Client: An arginine in a target loop lies against my minibinder's first helix, close to two of the binder's own arginines. The target is 5-formyltetrahydrofolate cyclo-ligase from Bacteroidota, and the binder has 83 residues.

Target sequence: MLEKLEQHPKFASARTVLLYYSLDDEVQTHDFVEKWHRQKTVLLPVVKGDELELRIYTGRQNLKIGEAYHIEEPTGEAFTAYEKIDLAIIPGVSFDARGNRLGRGKGYYDKLLPLLHSYNIGICYNFQINEKLPVEPFDRRMDEVWTENGILK

Starting binder: NRRRRREIERAEAIIVGFALRRANGHLTSERLKERIEELAEVVGDEEVMEEAIRRAFEEVGELIEESEEEVVERLREFFRRLR

This is the structural model for those sequences.
Amino acid sequence: MLEKLEQHPKFASARTVLLYYSLDDEVQTHDFVEKWHRQKTVLLPVVKGDELELRIYTGRQNLKIGEAYHIEEPTGEAFTAYEKIDLAIIPGVSFDARGNRLGRGKGYYDKLLPLLHSYNIGICYNFQINEKLPVEPFDRRMDEVWTENGILK
Amino acid sequence: NRRRRREIERAEAIIVGFALRRANGHLTSERLKERIEELAEVVGDEEVMEEAIRRAFEEVGELIEESEEEVVERLREFFRRLR
């Protein structure tokens, strides 16, 4: 899935990308993040209170275990130039073919997505696709949704 | 009670999503228990969680190694500790 994603025109041309540092139950991103951080500005989200703070990933040696999900997080300064983010790869519990997204319930991405000007791609396993998601009016939809079986949107 | 119904539906969908991850080999049964407890903390409403669990079991209960009663009992203990 991610090998095909790196061929996407929007990824190929992107200078600043928002990725995620996968949990064990998500599409795995650790190697993808490591591959691309030397060639692009790679941002990872870090939980700070009830919001996500974005930080530049500078290599595995600059990670530490986070409080919220016991995952490794970058230790650098906050990145706040949201308009400079070209592309974002977004996880979720579920997506649908219209680009709607269901998160884990804390609202982290729901607060972040409205601030982004990026092209947003949701990625998940095919079994995570749902025809009907409980969504609110004005929730930001993904521009594309990808699974191991191909692009749904 | 539209707000409460939406909370139940959202919680149910999340539980179903985790159960599907377990069934597809991307989540262990122990981690599924942790995900449900994390959701319970976020929801903060025992009645919403119990109804969401009941609905999730109707939909995908065969994918969850515990019985509905076991999950509800653990959920009640979790909320008792929060008080």
């Amino acid at each position: 899935m991610l090998e095909k994603l790196e061929q996407h025109p929007k990824f190929a041309s992107a200078r600043t990308v928002l990725l995620y540092y996968s949990l064990d139950d998500e599409v795995q991103t650790h190697d993808f993040v490591e591959k691309w951080h030397r060639q692009k500005t790679v941002l990872l989200p870090v939980v700070k209170g009830d919001e996500l703070e974005l930080r530049i990933y500078t290599g595995r040696q600059n990670l530490k275990i986070g409080e919220a999900y016991h995952i490794e997080e970058p230790t650098g300064e906050a990145f706040t130039a949201y308009e400079k983010i070209d592309l974002a790869i977004i996880p979720g519990v579920s997506f649908d073919a219209r680009g709607n997204r269901l998160g884990r319930g804390k609202g982290y991405y729901d607060k972040l997505l409205p601030l982004l000007h990026s092209y947003n791609i949701g990625i998940c396993y095919n079994f995570q696709i749902n025809e009907k998601l409980p969504v609110e009016p004005f929730d930001r939809r993904m521009d594309e949704v990808w699974t191991e079986n191909g692009i749904l949107k | 009670n539209r707000r409460r119904r939406r909370e139940i539906e959202r919680a149910e969908a999340i539980i179903v999503g985790f159960a599907l991850r377990r069934a597809n080999g991307h989540l262990t049964s122990e981690r599924l228990k942790e995900r449900i407890e994390e959701l319970a903390e976020v929801v903060g409403d025992e009645e919403v969680m119990e109804e969401a669990i009941r609905r999730a079991f109707e939909e995908v209960g065969e994918l969850i190694e515990e019985s509905e009663e076991e999950v509800v009992e653990r959920l009640r203990e979790f909320f008792r500790r929060l008080r």

How do they fit together?

Consultant: Every structure and binding effect here is a computational prediction, with no laboratory measurement behind it. That arginine is target R104. The binder's first helix also covers the target's nonpolar V93, L102, F127 and P134. Its second helix meets the acidic target pair D24 and D25, and farther along, G105 and K106.

Client: The first step combines F18K, L20W and L39Q. Binder F18 rests against target V93 and R104, L20 against target F127, and L39 just grazes R104. What happens?

Consultant: Predicted binding is greatly reduced, and no reliable bound arrangement emerges. Putting lysine beside a nonpolar valine and a positive arginine is plausibly costly, but the three substitutions cannot be judged separately.

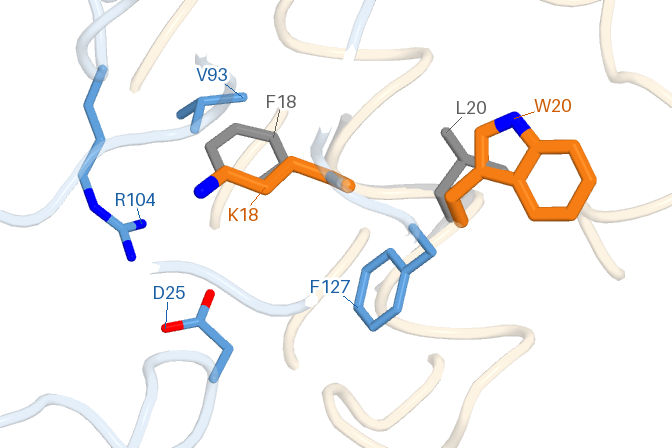
F18K and L20W are laid onto the earlier design's pose near target D25, V93, R104 and F127, with old side chains gray, new ones orange and target residues blue. Only one of the repeated predictions is pictured each time, with dashes for its possible hydrogen bonds; the text follows the consensus of the predictions, so the two can differ.

Client: Back on the starting design, what about I14L? This first-helix isoleucine nestles against target L102 and R104.

Consultant: The variant is far less likely to bind, by the model, and cannot be placed with confidence. Leucine matches isoleucine in size and greasiness but branches farther from the backbone, so exact shape probably matters here.

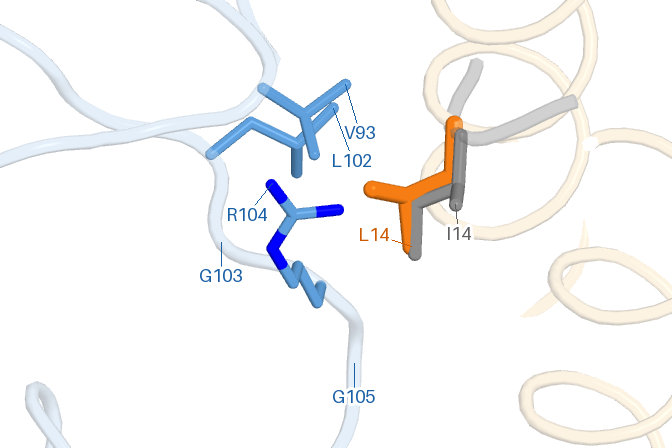
I14L is shown with target V93, L102, G103, R104 and G105.

Client: And R35Q? In the second helix, binder R35 forms salt bridges with target D24 and D25 while sitting near R104.

Consultant: It is predicted to boost binding greatly, making this the best design so far. Q35 hydrogen bonds to target D25. Binder R21 gains contact with target V93 and binder H26 with D25, while binder R6 loses its salt bridge to target E136. Relieving repulsion from R104 may outweigh the lost salt bridges.

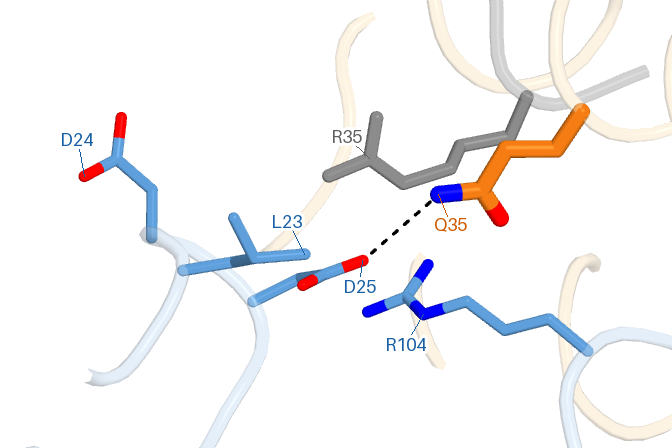
R35Q is shown with target L23, D24, D25 and R104.

Client: Keeping Q35, the next step is R21M. Binder R21 touches target D25, V93 and F127, pairs its charge with D25, hydrogen bonds to the backbone of target G92, and lies near R104.

Consultant: Predicted binding is essentially unchanged, so R21 stays. Methionine touches the same three residues without the polar bonds. Binder Q35 switches its hydrogen bond from D25 to R104, and binder F18 loses V93. The lost attraction and lost repulsion may roughly cancel.

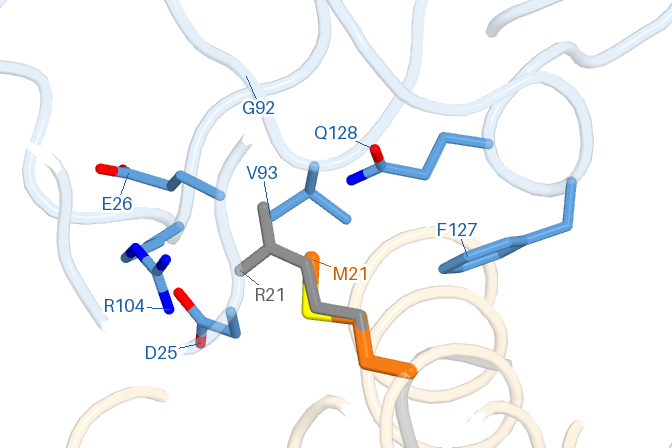
R21M appears among target D25, E26, G92, V93, R104, F127 and Q128.

Client: What about R6Q, R21K and V42M together? Binder R6 now only brushes target E136, R21 has the contacts just described, and V42 lies against target G105 and K106.

Consultant: That is a poorer predicted binder, and it is set aside. Q6 and M42 keep their predecessors' contacts. K21 retains the D25 salt bridge but loses target V93 and G92, and binder F18 also loses V93. Lysine may keep arginine's repulsion with fewer compensations, though its share of the loss is not isolated.

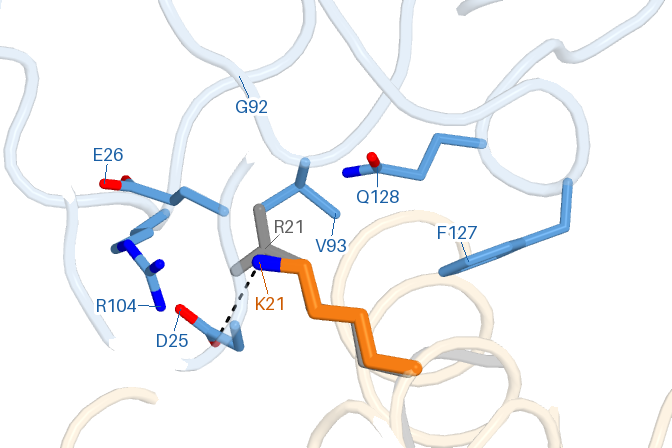
R21K appears among target D25, E26, G92, V93, R104, F127 and Q128.

Client: How does I14K fare, replacing the isoleucine against target L102 and R104?

Consultant: It is predicted to diminish binding sharply, leaving no dependable picture of the complex. A positive charge probably suits neither neighbor, and lysine, like leucine, lacks isoleucine's shape.

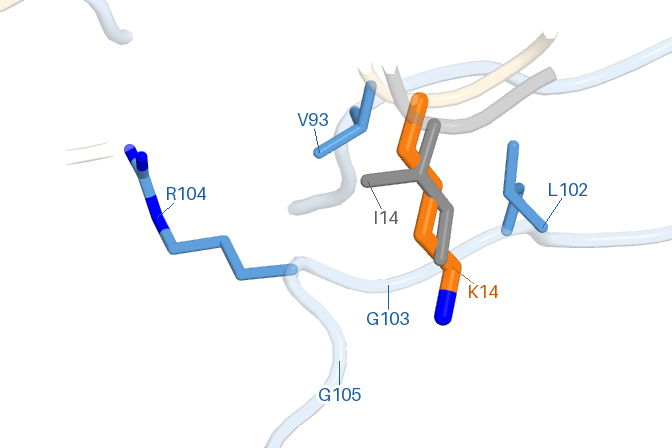
I14K is drawn beside target V93, L102, G103, R104 and G105.

Client: Next come I14M, N24W and Q35Y. Binder I14 contacts target L102 and R104, N24 touches target F127, and Q35 hydrogen bonds to target D25.

Consultant: By the model, this combination is much less likely to bind, and its placement is uncertain. The earlier substitutions at position 14 make I14M a suspect, but either new aromatic ring could contribute. The best design so far still carries only R35Q.

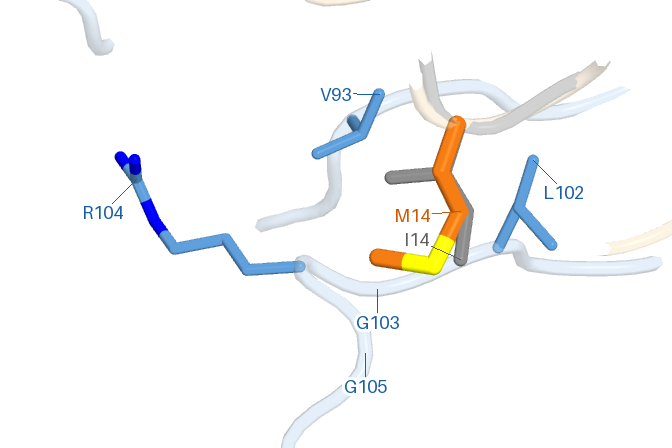
I14M is laid onto the earlier design's pose beside target V93, L102, G103, R104 and G105.

Client: What about R21M, H26Y and Q35Y? Binder R21 and Q35 both bond to target D25, and H26, in the loop between the helices, touches target D25, Y125 and F127.

Consultant: Predicted binding is improved, and all three substitutions carry forward. M21 touches D25 and F127, while Y26 keeps histidine's partners. Y35 hydrogen bonds to D25 and R104 and lies against R104, and binder R6 regains its salt bridge with target E136. Since R21M alone is neutral, the tyrosines plausibly help, perhaps because an uncharged ring suits the target arginine, but neither can be credited individually.

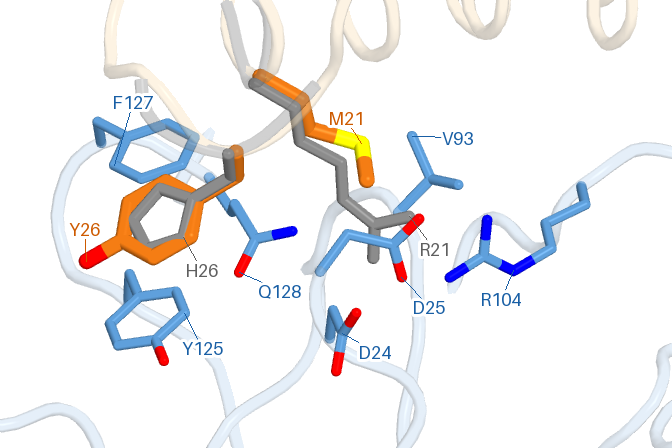
R21M and H26Y are shown with target D24, D25, V93, R104, Y125, F127 and Q128.

Client: On that design, what does L27F do? This binder loop leucine leans on target D25.

Consultant: Predicted binding is about the same, so leucine stays. F27 still touches D25, while binder Y35 loses its packing against R104. The larger ring apparently finds nothing extra to cover.

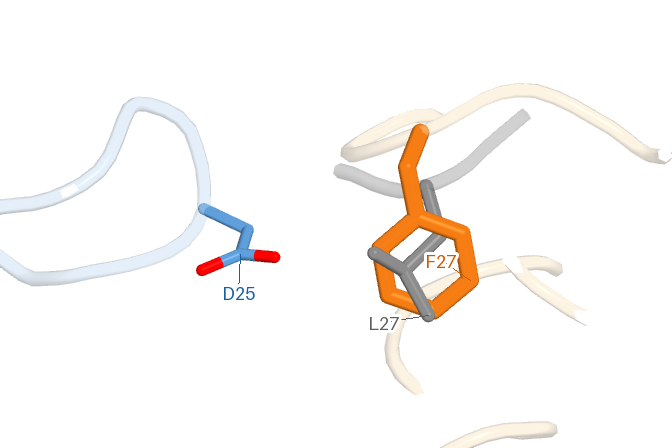
L27F is drawn beside target D25.

Client: And N24D, where the binder's asparagine meets target F127 near the end of the first helix?

Consultant: The variant is about equally likely to bind, by the model, and is not kept. Aspartate preserves the F127 contact, suggesting that this spot tolerates a negative charge on a similarly sized side chain.

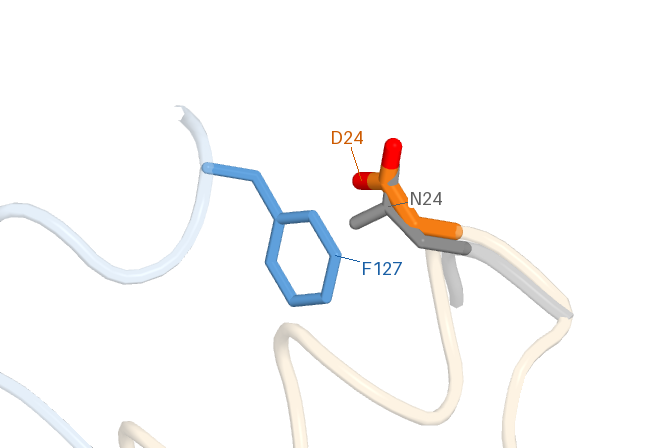
N24D is drawn beside target F127.

Client: What about V42I in the second helix? The valine sits against target G105 and K106.

Consultant: It is neither a better nor a poorer predicted binder, so valine remains. I42 touches the same pair, while packing is lost between binder F18 and target V93, and between binder Y35 and target R104. The extra carbon seems to bring no net benefit.

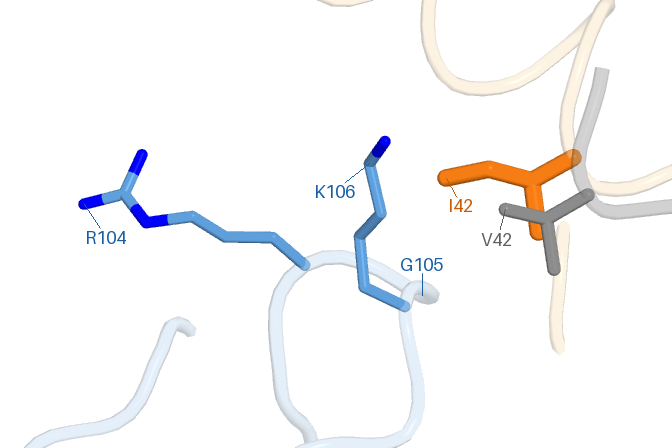
V42I is shown with target R104, G105 and K106.

Client: The next step is F18P, replacing the binder ring that lies on target V93 and R104.

Consultant: Predicted binding is sharply reduced, with no trustworthy docked arrangement. Proline removes the broad aromatic surface and also tends to disrupt a helix, so either effect could be responsible.

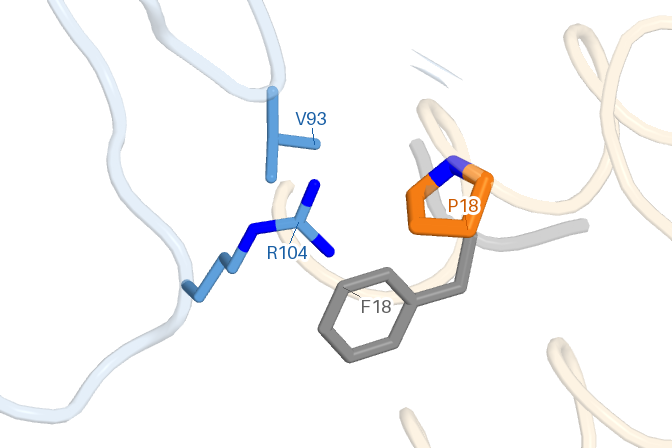
F18P is shown with target V93 and R104.

Client: How about N24Y, again at the binder asparagine touching target F127?

Consultant: This is a much poorer predicted binder, and it finds no convincing position on the target. With aspartate tolerated, a bulky ring may simply not fit. That would also agree with the combination containing N24W, though there are no contacts to confirm it.

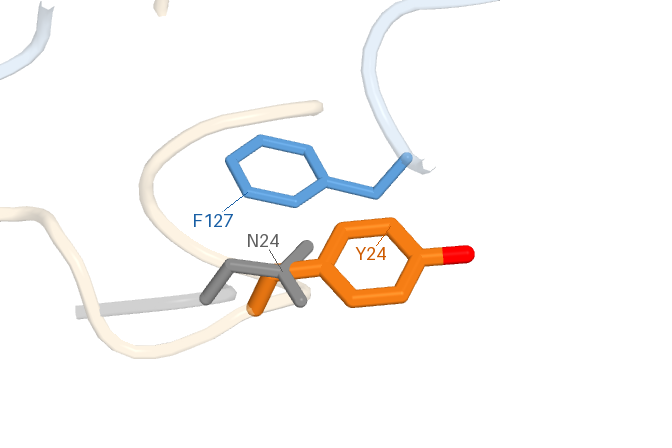
N24Y appears next to target F127.

Client: And L39K? This second-helix leucine makes only glancing contact with target R104 and G105.

Consultant: It is predicted to diminish binding greatly. K39 only brushes G105, binder Y35 loses its packing on R104, and binder R10 gains contact with target P134. Those small shifts hardly explain the size of the loss. A new positive charge near R104, or poorer packing between the binder's helices, might.

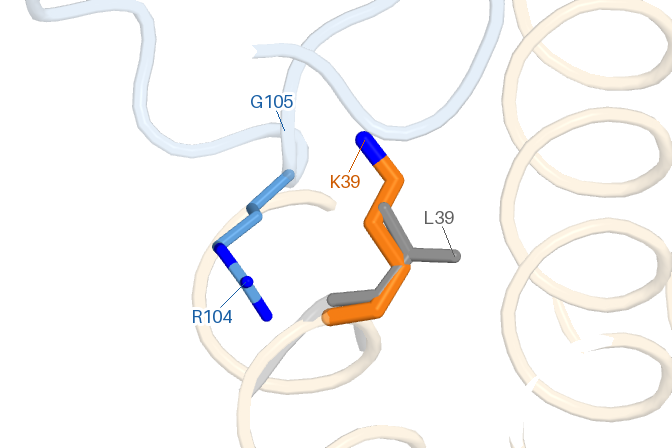
L39K appears next to target R104 and G105.

Client: What does M21H do? The binder's methionine rests against target D25 and F127.

Consultant: The variant is far less likely to bind, by the model, so methionine stays. H21 keeps both contacts, adds target V93 and Q128, and hydrogen bonds to Q128, but binder L20 loses F127. A rigid polar ring may fit worse than a flexible chain, despite touching more residues.

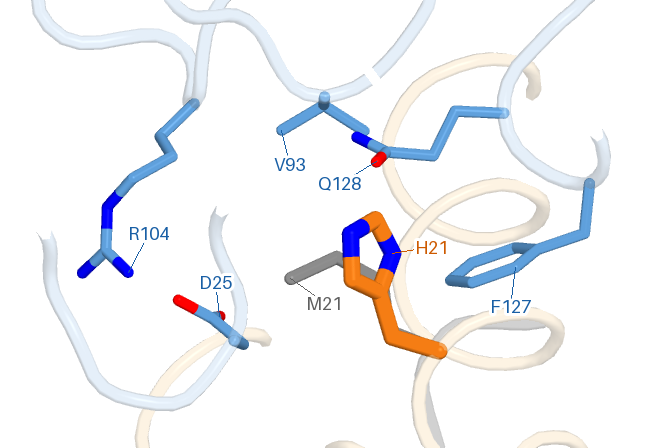
M21H is shown among target D25, V93, R104, F127 and Q128.

Client: What about N24E, at the same binder asparagine beside target F127?

Consultant: Predicted binding is effectively unchanged, and asparagine is retained. Glutamate maintains the F127 contact, so a somewhat longer polar chain seems acceptable without offering anything more.

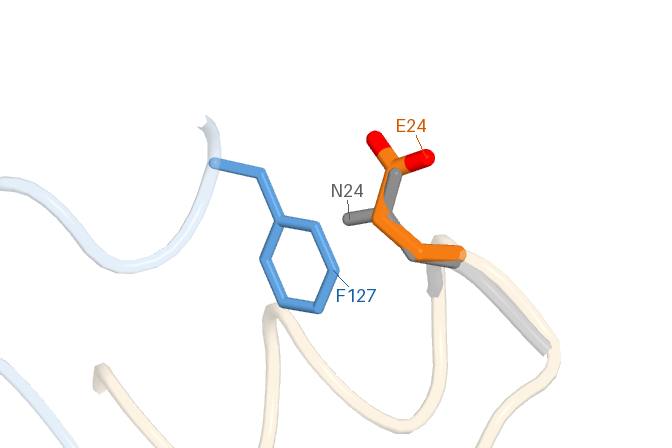
N24E is shown with target F127.

Client: And V16R? This first-helix valine has no consistent contact with the target.

Consultant: It gives a better predicted binder and is kept. R16 only grazes target N130, which does not really explain the gain. Arginine favors helices more than valine does and suits exposure to water, so the benefit may be indirect.

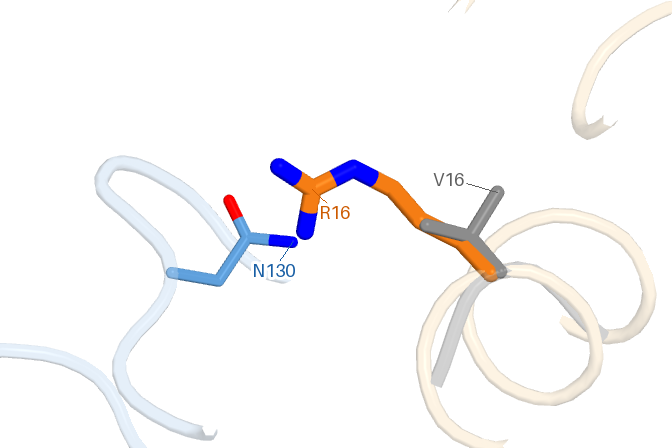
V16R is shown with target N130.

Client: Which design comes out best overall?

Consultant: The one carrying V16R, R21M, H26Y and R35Y, with position 35 changed by way of glutamine. It is a far better predicted binder than the start, and its interface is modelled with confidence.

Final binder: NRRRRREIERAEAIIRGFALMRANGYLTSERLKEYIEELAEVVGDEEVMEEAIRRAFEEVGELIEESEEEVVERLREFFRRLR

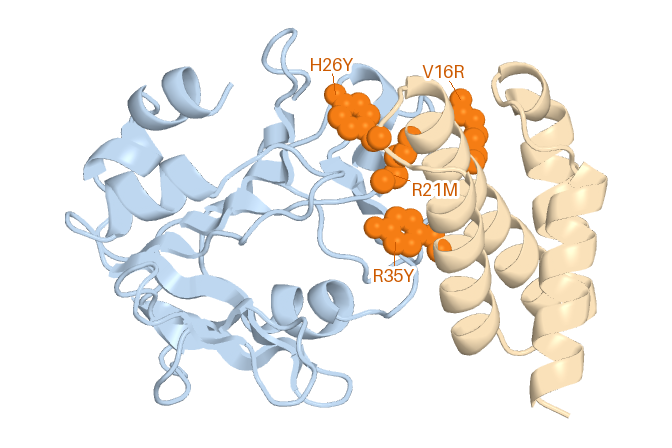
The whole final complex shows the target in pale blue and the binder in pale orange, with side chains that differ from the start as orange spheres.

Client: So what does this target want from a binder?

Consultant: The predictions favor a closely fitted nonpolar center, with binder I14 against target L102 and R104, and binder F18 against target V93 and R104. Around it, binder A13 meets target P134, and valine or isoleucine at 42 covers target G105 and K106. Binder L20, M21, N24 and Y26 gather around target F127. Position 21 suits a flexible methionine or arginine, and position 24 a modest polar or acidic side chain.

At binder position 35, they favor a neutral hydrogen bonder to target D25 over arginine: glutamine, or tyrosine in company with M21 and Y26. Arginine is favored at peripheral position 16. They argue against replacing binder I14 or F18, against histidine at 21 or a large ring at 24, and against positive charge at 35 or 39, close to the target's R104.